# Reshaping a nanobody interface against an SPW repeat membrane protein

The target was a bacterial SPW repeat-containing integral membrane domain-containing protein, and the binder was a nanobody of 115 residues.

Target sequence: MDQPISRRQHAIPEFTMIPSIAAAPAAFGFTHDKTASTLCYVLSGTALLSALFTRAEWGAVKVIPYKTHLALDAVSGLTALAAPWLFGFAKNTRARNAFLAMGAIASIVTALSRPEEMPKYRTR

Starting nanobody: QVQLQESGGGLVQAGGSLRLSCAVSGITSSIGAEYWYRQAPGKQRELVAIIIPGVYPFYADSAKGRFTISRDNTKNTVYLQMDNLKPEDTAVYYCNAVTIRHDYWGQGTQVTVSS

The predicted pose of the binder on its target:
């Protein structure tokens, strides 16, 4: 599969999605749904920590391999897609649609992201 | 056709300041992240600073406290303010603008810091 999104380009969706996920309960009107709202805040917070600790140009503390960061993004995206049914808010149309949209975008961006480590951290 | 033009380089004494500009033409919007790199003779190109809209700028350790990256969205121009310059800052400085689909580079501007 062609993976056109470079590590430097990946910063764009990463830092766009983090605040967007945290804002989703207010923006989509499901703040009253504590399960869906809390999950948004958890997903956003863990994504932020993952991004700040990744071995990428835009990482503040370069500890986590970039490939590991992409795996965490994939898990987050798939979790968001399944969350309405796993956590019992599928009948909340606003929350469900928000999670499906965010999960689809995250999963697609991750699938299109090239899993190349920074040259400094390549083992071979 | 998108083009990046760096300017503002030149010769400066140690302790002096320069302000580099990177003007983006041929695109109306949506540069998602902008990077400044530098390359000294005989060395690998190294990251200096990053600006992402709505996010705090990131700086390499060598630049922290001395360099400031900023953006003027009305002019589609990114600035690198370089203060307290040292001879070690001598390099060709490159502007890199990325979008999800494209990666654009400028031609570079020479910065020379004399002792």

All structures and binding outcomes described here were computed from modelled complexes, not measured. Residues are numbered sequentially along each chain, without an antibody numbering scheme.

The starting design sat against a helical stretch near the target's N-terminus and a loop carrying target Glu57 and Trp58. Target Arg8 was a hub: it formed a salt bridge with binder Asp103, hydrogen-bonded to binder Asn96 and lay against binder Tyr35 and Tyr37. The backbone of CDR3 hydrogen-bonded to target Gln9, while CDR2 covered target Phe15 and the loop.

Each candidate was made from the working design, the best one up to that point, and compared with it. All swaps are in the binder.

## 1. I50A+D103S

This candidate ranked far worse than the starting design and was dropped. Binder Ile50 in CDR2 had rested against target Glu57 and Trp58, and Asp103 in CDR3 had paired with target Arg8. With both side chains shortened, no reliable binding mode emerged. Lost packing, lost charge or both could have been responsible.

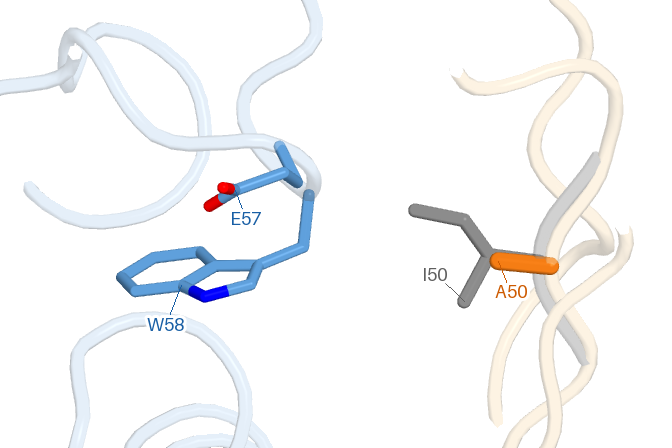
I50A overlaid on the earlier pose, with the old side chain in gray, the new one in orange and target Glu57 and Trp58 in blue. Throughout, dashed lines are the polar contacts of just the one model drawn; only those that persist from model to model count as bonds in the text.

## 2. I52E

Predicted affinity decreased sharply with I52E. Binder Ile52 in CDR2 had leaned on the ring of target Phe15, whereas the glutamate variant could not be placed with confidence. Burying a carboxylate among nonpolar groups strips away its water without supplying a partner, a likely reason for the loss.

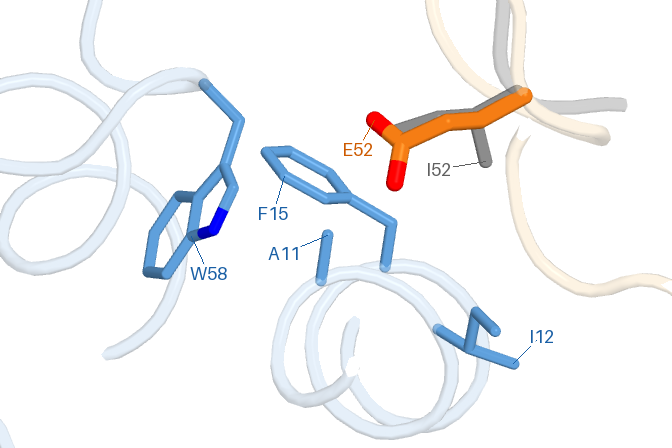
I52E superimposed on the earlier pose, near target Ala11, Ile12, Phe15 and Trp58.

## 3. I100A

The I100A candidate scored far below the starting design. In CDR3, Ile100 had laid its side chain against target Ile5 and Pro13 while its backbone hydrogen-bonded to target Gln9. Alanine can make the same backbone bond, yet the pose became uncertain, suggesting that the hydrophobic bulk mattered.

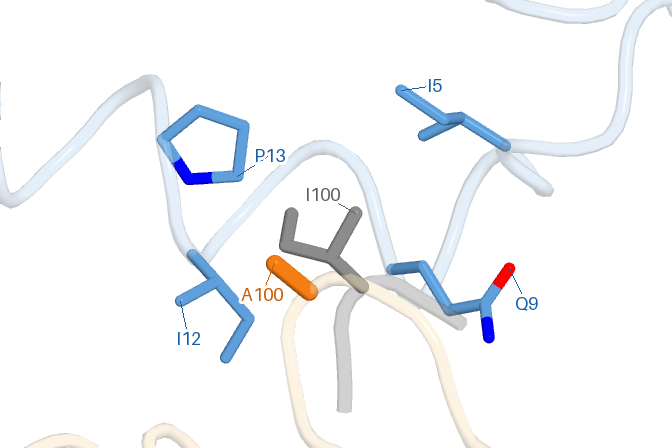
I100A with target Ile5, Gln9, Ile12 and Pro13.

## 4. A33R

A33R was expected to reduce affinity greatly. Binder Ala33 in CDR1 had only grazed target Ile12, and with arginine there the complex had no dependable arrangement. A light contact need not mean spare room: a long, charged side chain probably fitted poorly against this part of the helix.

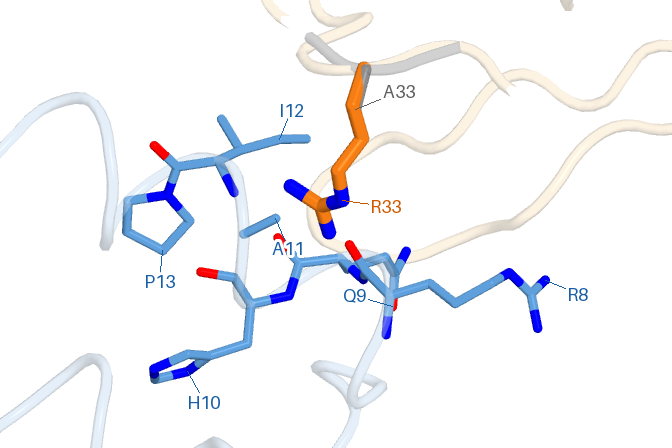
A33R placed on the earlier pose, alongside target residues Arg8 through Pro13.

## 5. V98L

V98L ranked better and became the working design. Valine at this CDR3 position had contacted target Gln9; leucine kept that contact and also reached target Arg8. Arginine and glutamine both have methylene groups behind their polar tips, and the longer leucine plausibly covered more of that nonpolar surface.

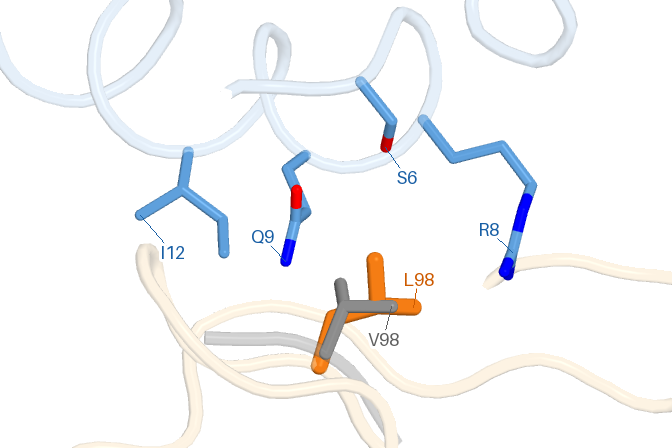
V98L among target Ser6, Arg8, Gln9 and Ile12.

## 6. I100M

With I100M, predicted affinity was essentially unchanged, so isoleucine stayed. Methionine preserved the contacts with target Ile5 and Pro13 and added target Ile12. Taken with the alanine result, this suggested that the position needed a sizeable hydrophobic group but was flexible about its shape.

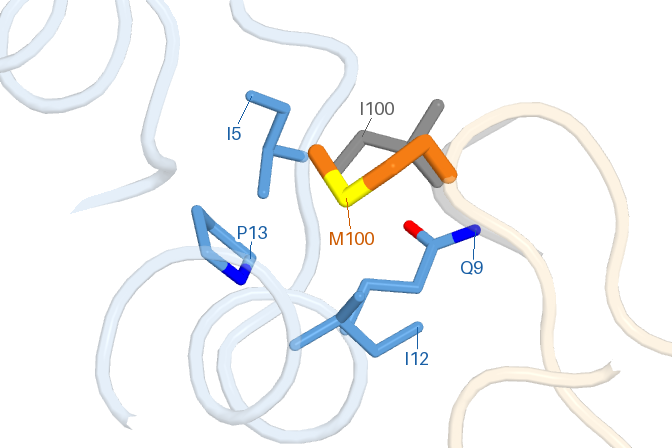
I100M beside target Ile5, Gln9, Ile12 and Pro13.

## 7. Y56F+D103E

Predicted affinity increased with Y56F+D103E, and both swaps were carried forward. In CDR2, Tyr56 had only brushed target Leu52 and Ala60, while phenylalanine settled against that leucine. In CDR3, Glu103 maintained the salt bridge to target Arg8 with a side chain one methylene longer. Binder Ala33 also gained firmer contact with target Ile12. This candidate alone could not show which swap helped.

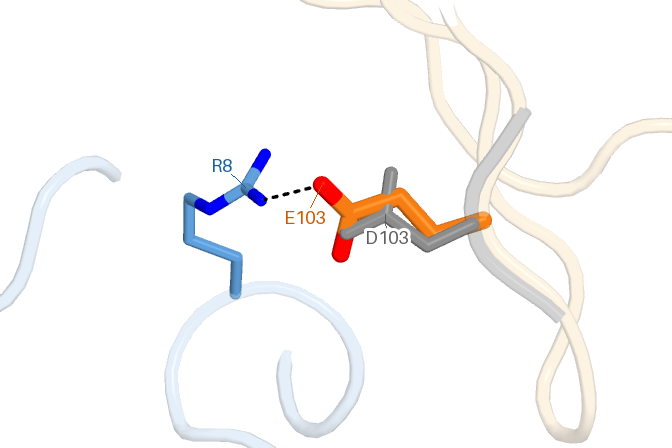
D103E and target Arg8.

## 8. Y35R+V55I

The pair Y35R+V55I scored far below the working design. Tyr35 in CDR1 had hydrogen-bonded to the backbone of target Arg8 and lain against both that residue and target Glu57, while Val55 in CDR2 had met target Phe15. The variant gave no trustworthy pose. A new positive charge beside target Arg8 was a plausible cause, although the extra bulk at binder position 55 was never tested alone.

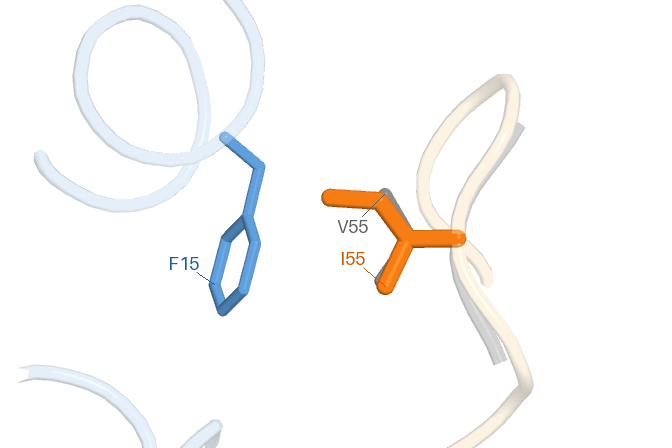
V55I overlaid on the earlier pose, next to target Phe15.

## 9. Y35L

Y35L ranked far worse. Leucine kept only a faint contact with target Arg8, giving up the hydrogen bond to its backbone and the contact with target Glu57. New interactions appeared elsewhere, from binder Ile52, Ile100 and His102 to target Ala11, Ile12 and Gln9 respectively, but apparently could not replace what the tyrosine had supplied.

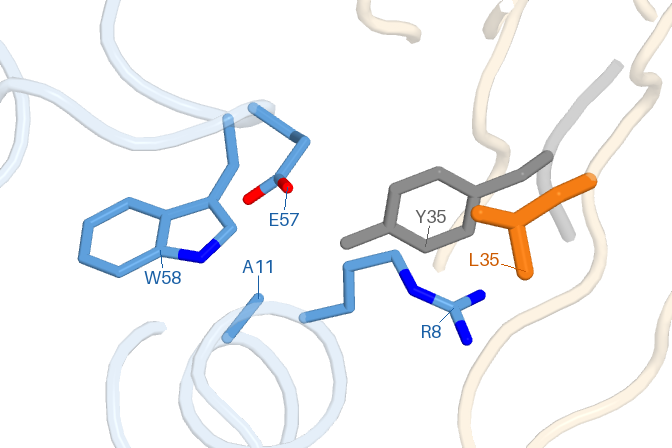
Y35L with target Arg8, Ala11, Glu57 and Trp58.

## 10. A33G

A large decrease in predicted affinity followed A33G. Removing the methyl group ended the contact with target Ile12. Binder Tyr35 also lost target Glu57, and binder Ile50 lost target Trp58. The alanine may have served as a small spacer that seated the interface, or glycine may have loosened the local backbone.

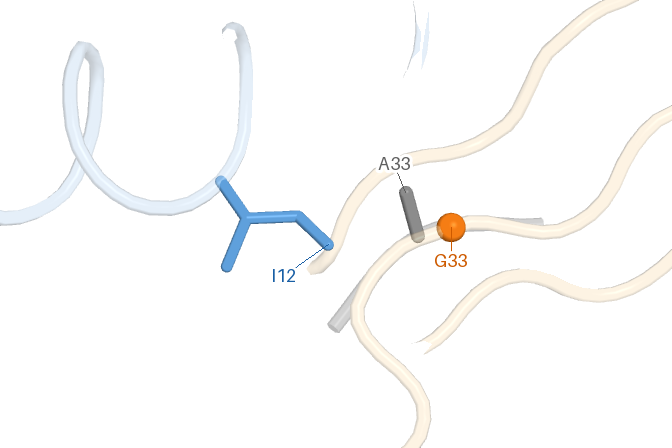
A33G next to target Ile12.

## 11. F56Y

The reversion F56Y scored about level with the working design, which kept Phe56. Tyrosine gave up the contact with target Leu52, while binder His102 gained a backbone hydrogen bond to target Gln9. Because this candidate still carried Glu103, it pointed to D103E as the likelier source of the gain in candidate 7, perhaps through a more comfortable reach to target Arg8.

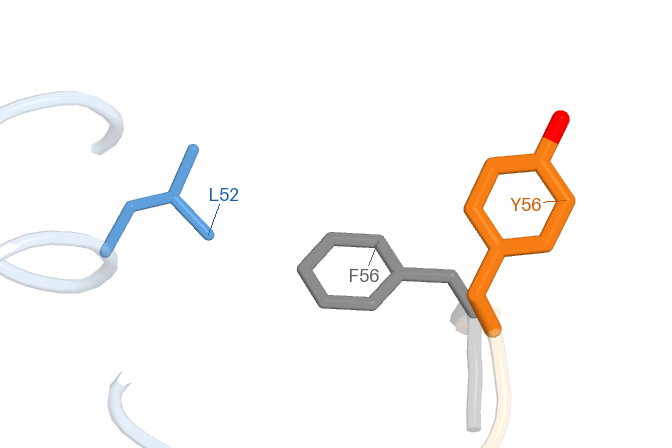
F56Y beside target Leu52.

## 12. I52W+L98D

Together, I52W+L98D were expected to reduce affinity severely. Binder Ile52 had contacted target Phe15, and binder Leu98 had covered target Arg8 and Gln9; afterwards the nanobody had no convincing placement. Tryptophan may have been too large, or aspartate a poor substitute for nonpolar contact despite the nearby arginine. The two effects could not be separated.

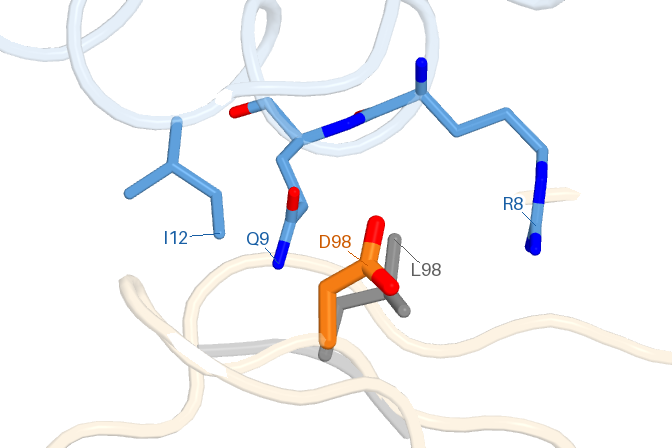
L98D superimposed on the earlier pose, with target Arg8, Gln9 and Ile12.

## 13. Y35N

The Y35N candidate ranked far below the working design. Asparagine can form hydrogen bonds, but here it hardly reached target Arg8 and reproduced neither the bond to its backbone nor the contact with target Glu57. Shorter replacements had now failed whether polar or nonpolar, implying that tyrosine's length and ring mattered.

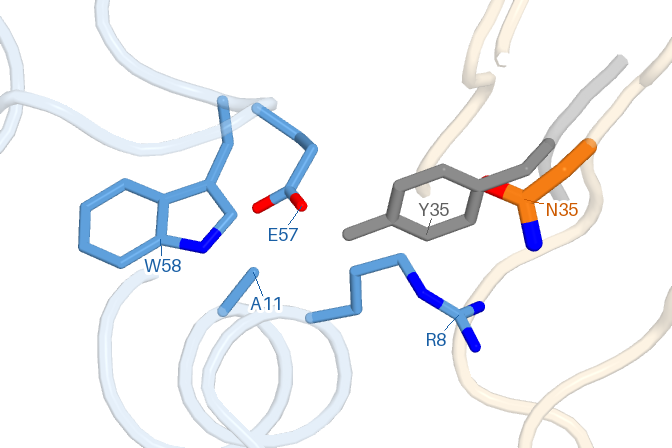
Y35N near target Arg8, Ala11, Glu57 and Trp58.

## 14. F58N

F58N left predicted affinity about the same and was not adopted. Binder Phe58 in CDR2 had skimmed target Glu57 and Ala60, whereas asparagine hydrogen-bonded to the backbone of target Trp58 and Gly59. Meanwhile, binder Ala33 lost its contact with target Ile12, and binder Ile50 lost target Glu57. The new bonds may simply have offset the lost packing.

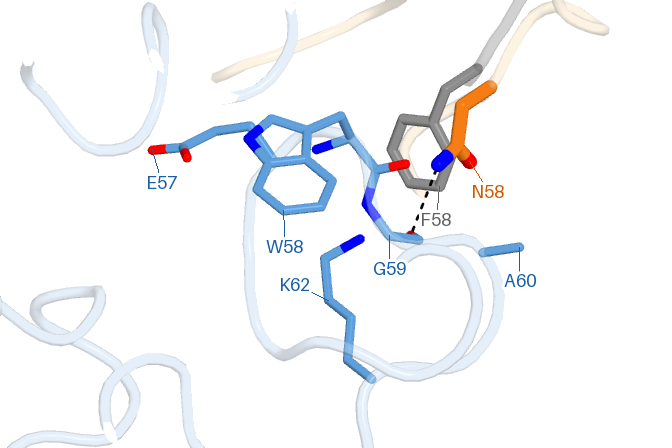
F58N with target Glu57, Trp58, Gly59, Ala60 and Lys62.

## 15. A33F

With A33F, the design ranked much worse. Alanine had fitted against target Ile12, but phenylalanine left the binding mode unresolved. Hydrophobic character was evidently not enough, and the rigid ring probably demanded more space than the target helix allowed.

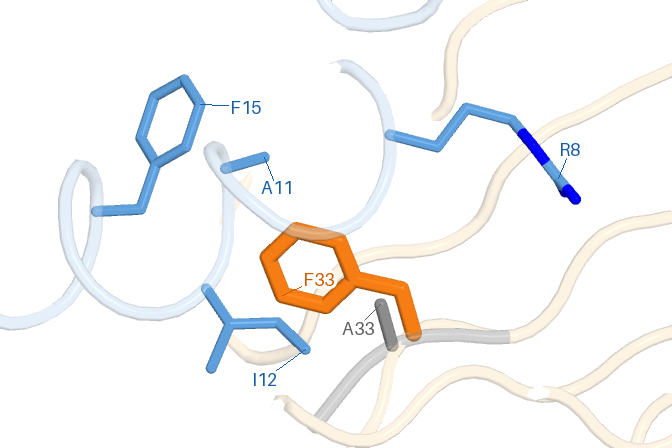
A33F among target Arg8, Ala11, Ile12 and Phe15.

## 16. G32W

Predicted affinity decreased steeply for G32W. Gly32 in CDR1 had made only glancing contact with target Ile12, and the tryptophan variant could not be positioned reliably. The indole may have crowded the helix, or the binder loop may have needed a backbone shape that glycine adopts more easily.

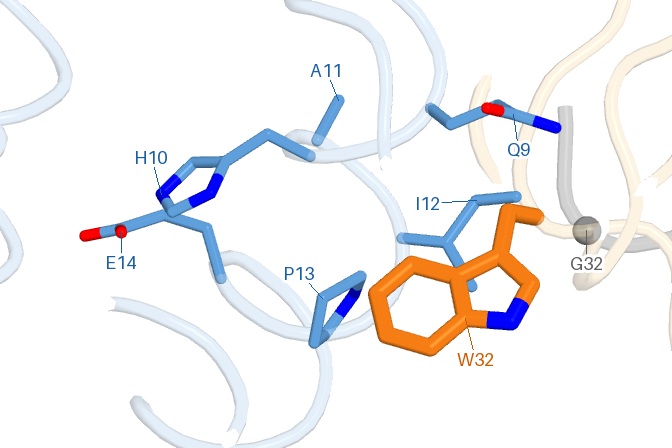
G32W placed on the earlier pose, alongside target residues Gln9 through Glu14.

## 17. A33M

A33M scored below the working design, though less drastically than the other swaps at this position. Methionine retained target Ile12 and added target Ala11, and binder Phe58 picked up target Leu52. These added contacts did not explain the decline. Possibly a flexible, uncharged chain could squeeze into the site, but only with strain.

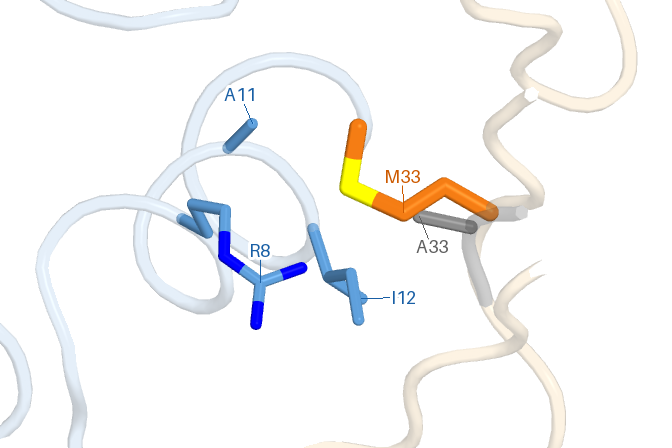
A33M beside target Arg8, Ala11 and Ile12.

## 18. Y35F+L98Y

Y35F+L98Y was expected to reduce affinity by a wide margin. Phenylalanine lacked the hydroxyl with which binder Tyr35 had bonded to the backbone of target Arg8, and a bulky ring replaced binder Leu98 beside target Arg8 and Gln9. No well-defined complex resulted. With both swaps present, the loss could not be assigned to the hydroxyl alone.

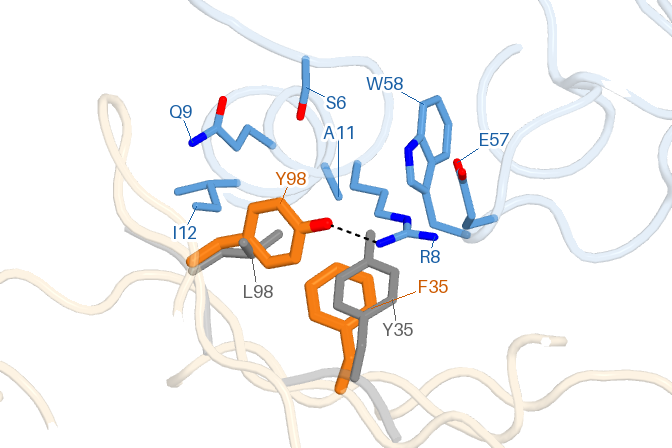
Y35F+L98Y with target Ser6, Arg8, Gln9, Ala11, Ile12, Glu57 and Trp58.

## 19. P53N

P53N ranked far better and was carried forward. Pro53 in CDR2 had made no consistent contact, whereas asparagine hydrogen-bonded to target Thr16. Neighbouring contacts shifted too: binder Ile52 gained target Ala11, and binder Phe56 took over from Val55 against target Phe15. The benefit may have come from the new bond, from freeing the loop of proline's backbone restraint, or from both.

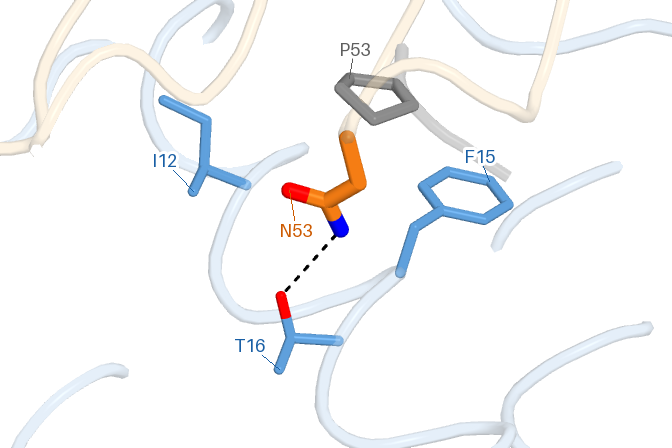
P53N near target Ile12, Phe15 and Thr16.

## The resulting design and what the target favors

The best design carried P53N+Y56F+V98L+D103E. It ranked far better than the start, and its interface was predicted with confidence.

Final nanobody: QVQLQESGGGLVQAGGSLRLSCAVSGITSSIGAEYWYRQAPGKQRELVAIIINGVFPFYADSAKGRFTISRDNTKNTVYLQMDNLKPEDTAVYYCNALTIRHEYWGQGTQVTVSS

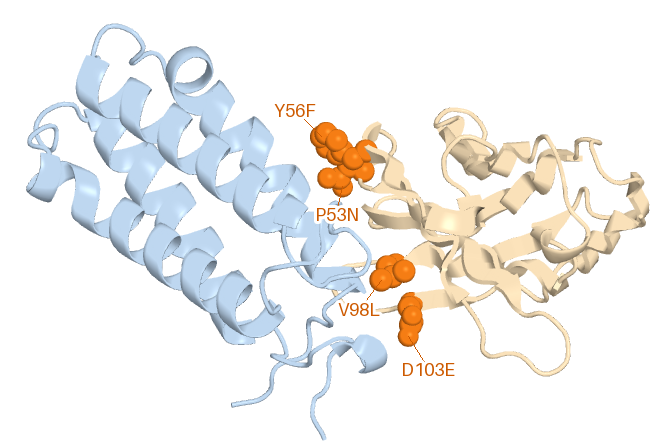
The whole final complex, with the target in pale blue, the binder in pale orange and side chains that differ from the start as orange spheres.

The predictions favored a binder that surrounded target Arg8 with both polar and nonpolar partners. On the binder, that meant tyrosine at position 35, leucine at 98 and an acidic residue at 103, with glutamate apparently preferred. Binder Asn96 added a hydrogen bond to the same arginine. Nearby, the CDR3 backbone held target Gln9, and binder position 100 needed a substantial hydrophobic side chain, either isoleucine or methionine, against target Ile5 and Pro13.

Around target Phe15 and Trp58, the favored surface was mostly hydrophobic, formed in the final model by binder Ile50, Ile52, Phe56 and Phe58, with Asn53 supplying a hydrogen bond to target Thr16. Binder positions 56 and 58 had tolerated tyrosine and asparagine respectively, although both were tested before P53N changed the loop's contacts. Opposite target Ile12, alanine was the best residue tried at binder position 33.

The predictions argued against shortening binder Tyr35, trimming Ile100 to alanine, putting a negative charge at position 52, adding a large ring at Gly32, or making Ala33 either larger or smaller. Extra contacts alone did not reliably raise predicted affinity. The gains came with modest swaps that preserved the main anchors and suited the target surface beside them.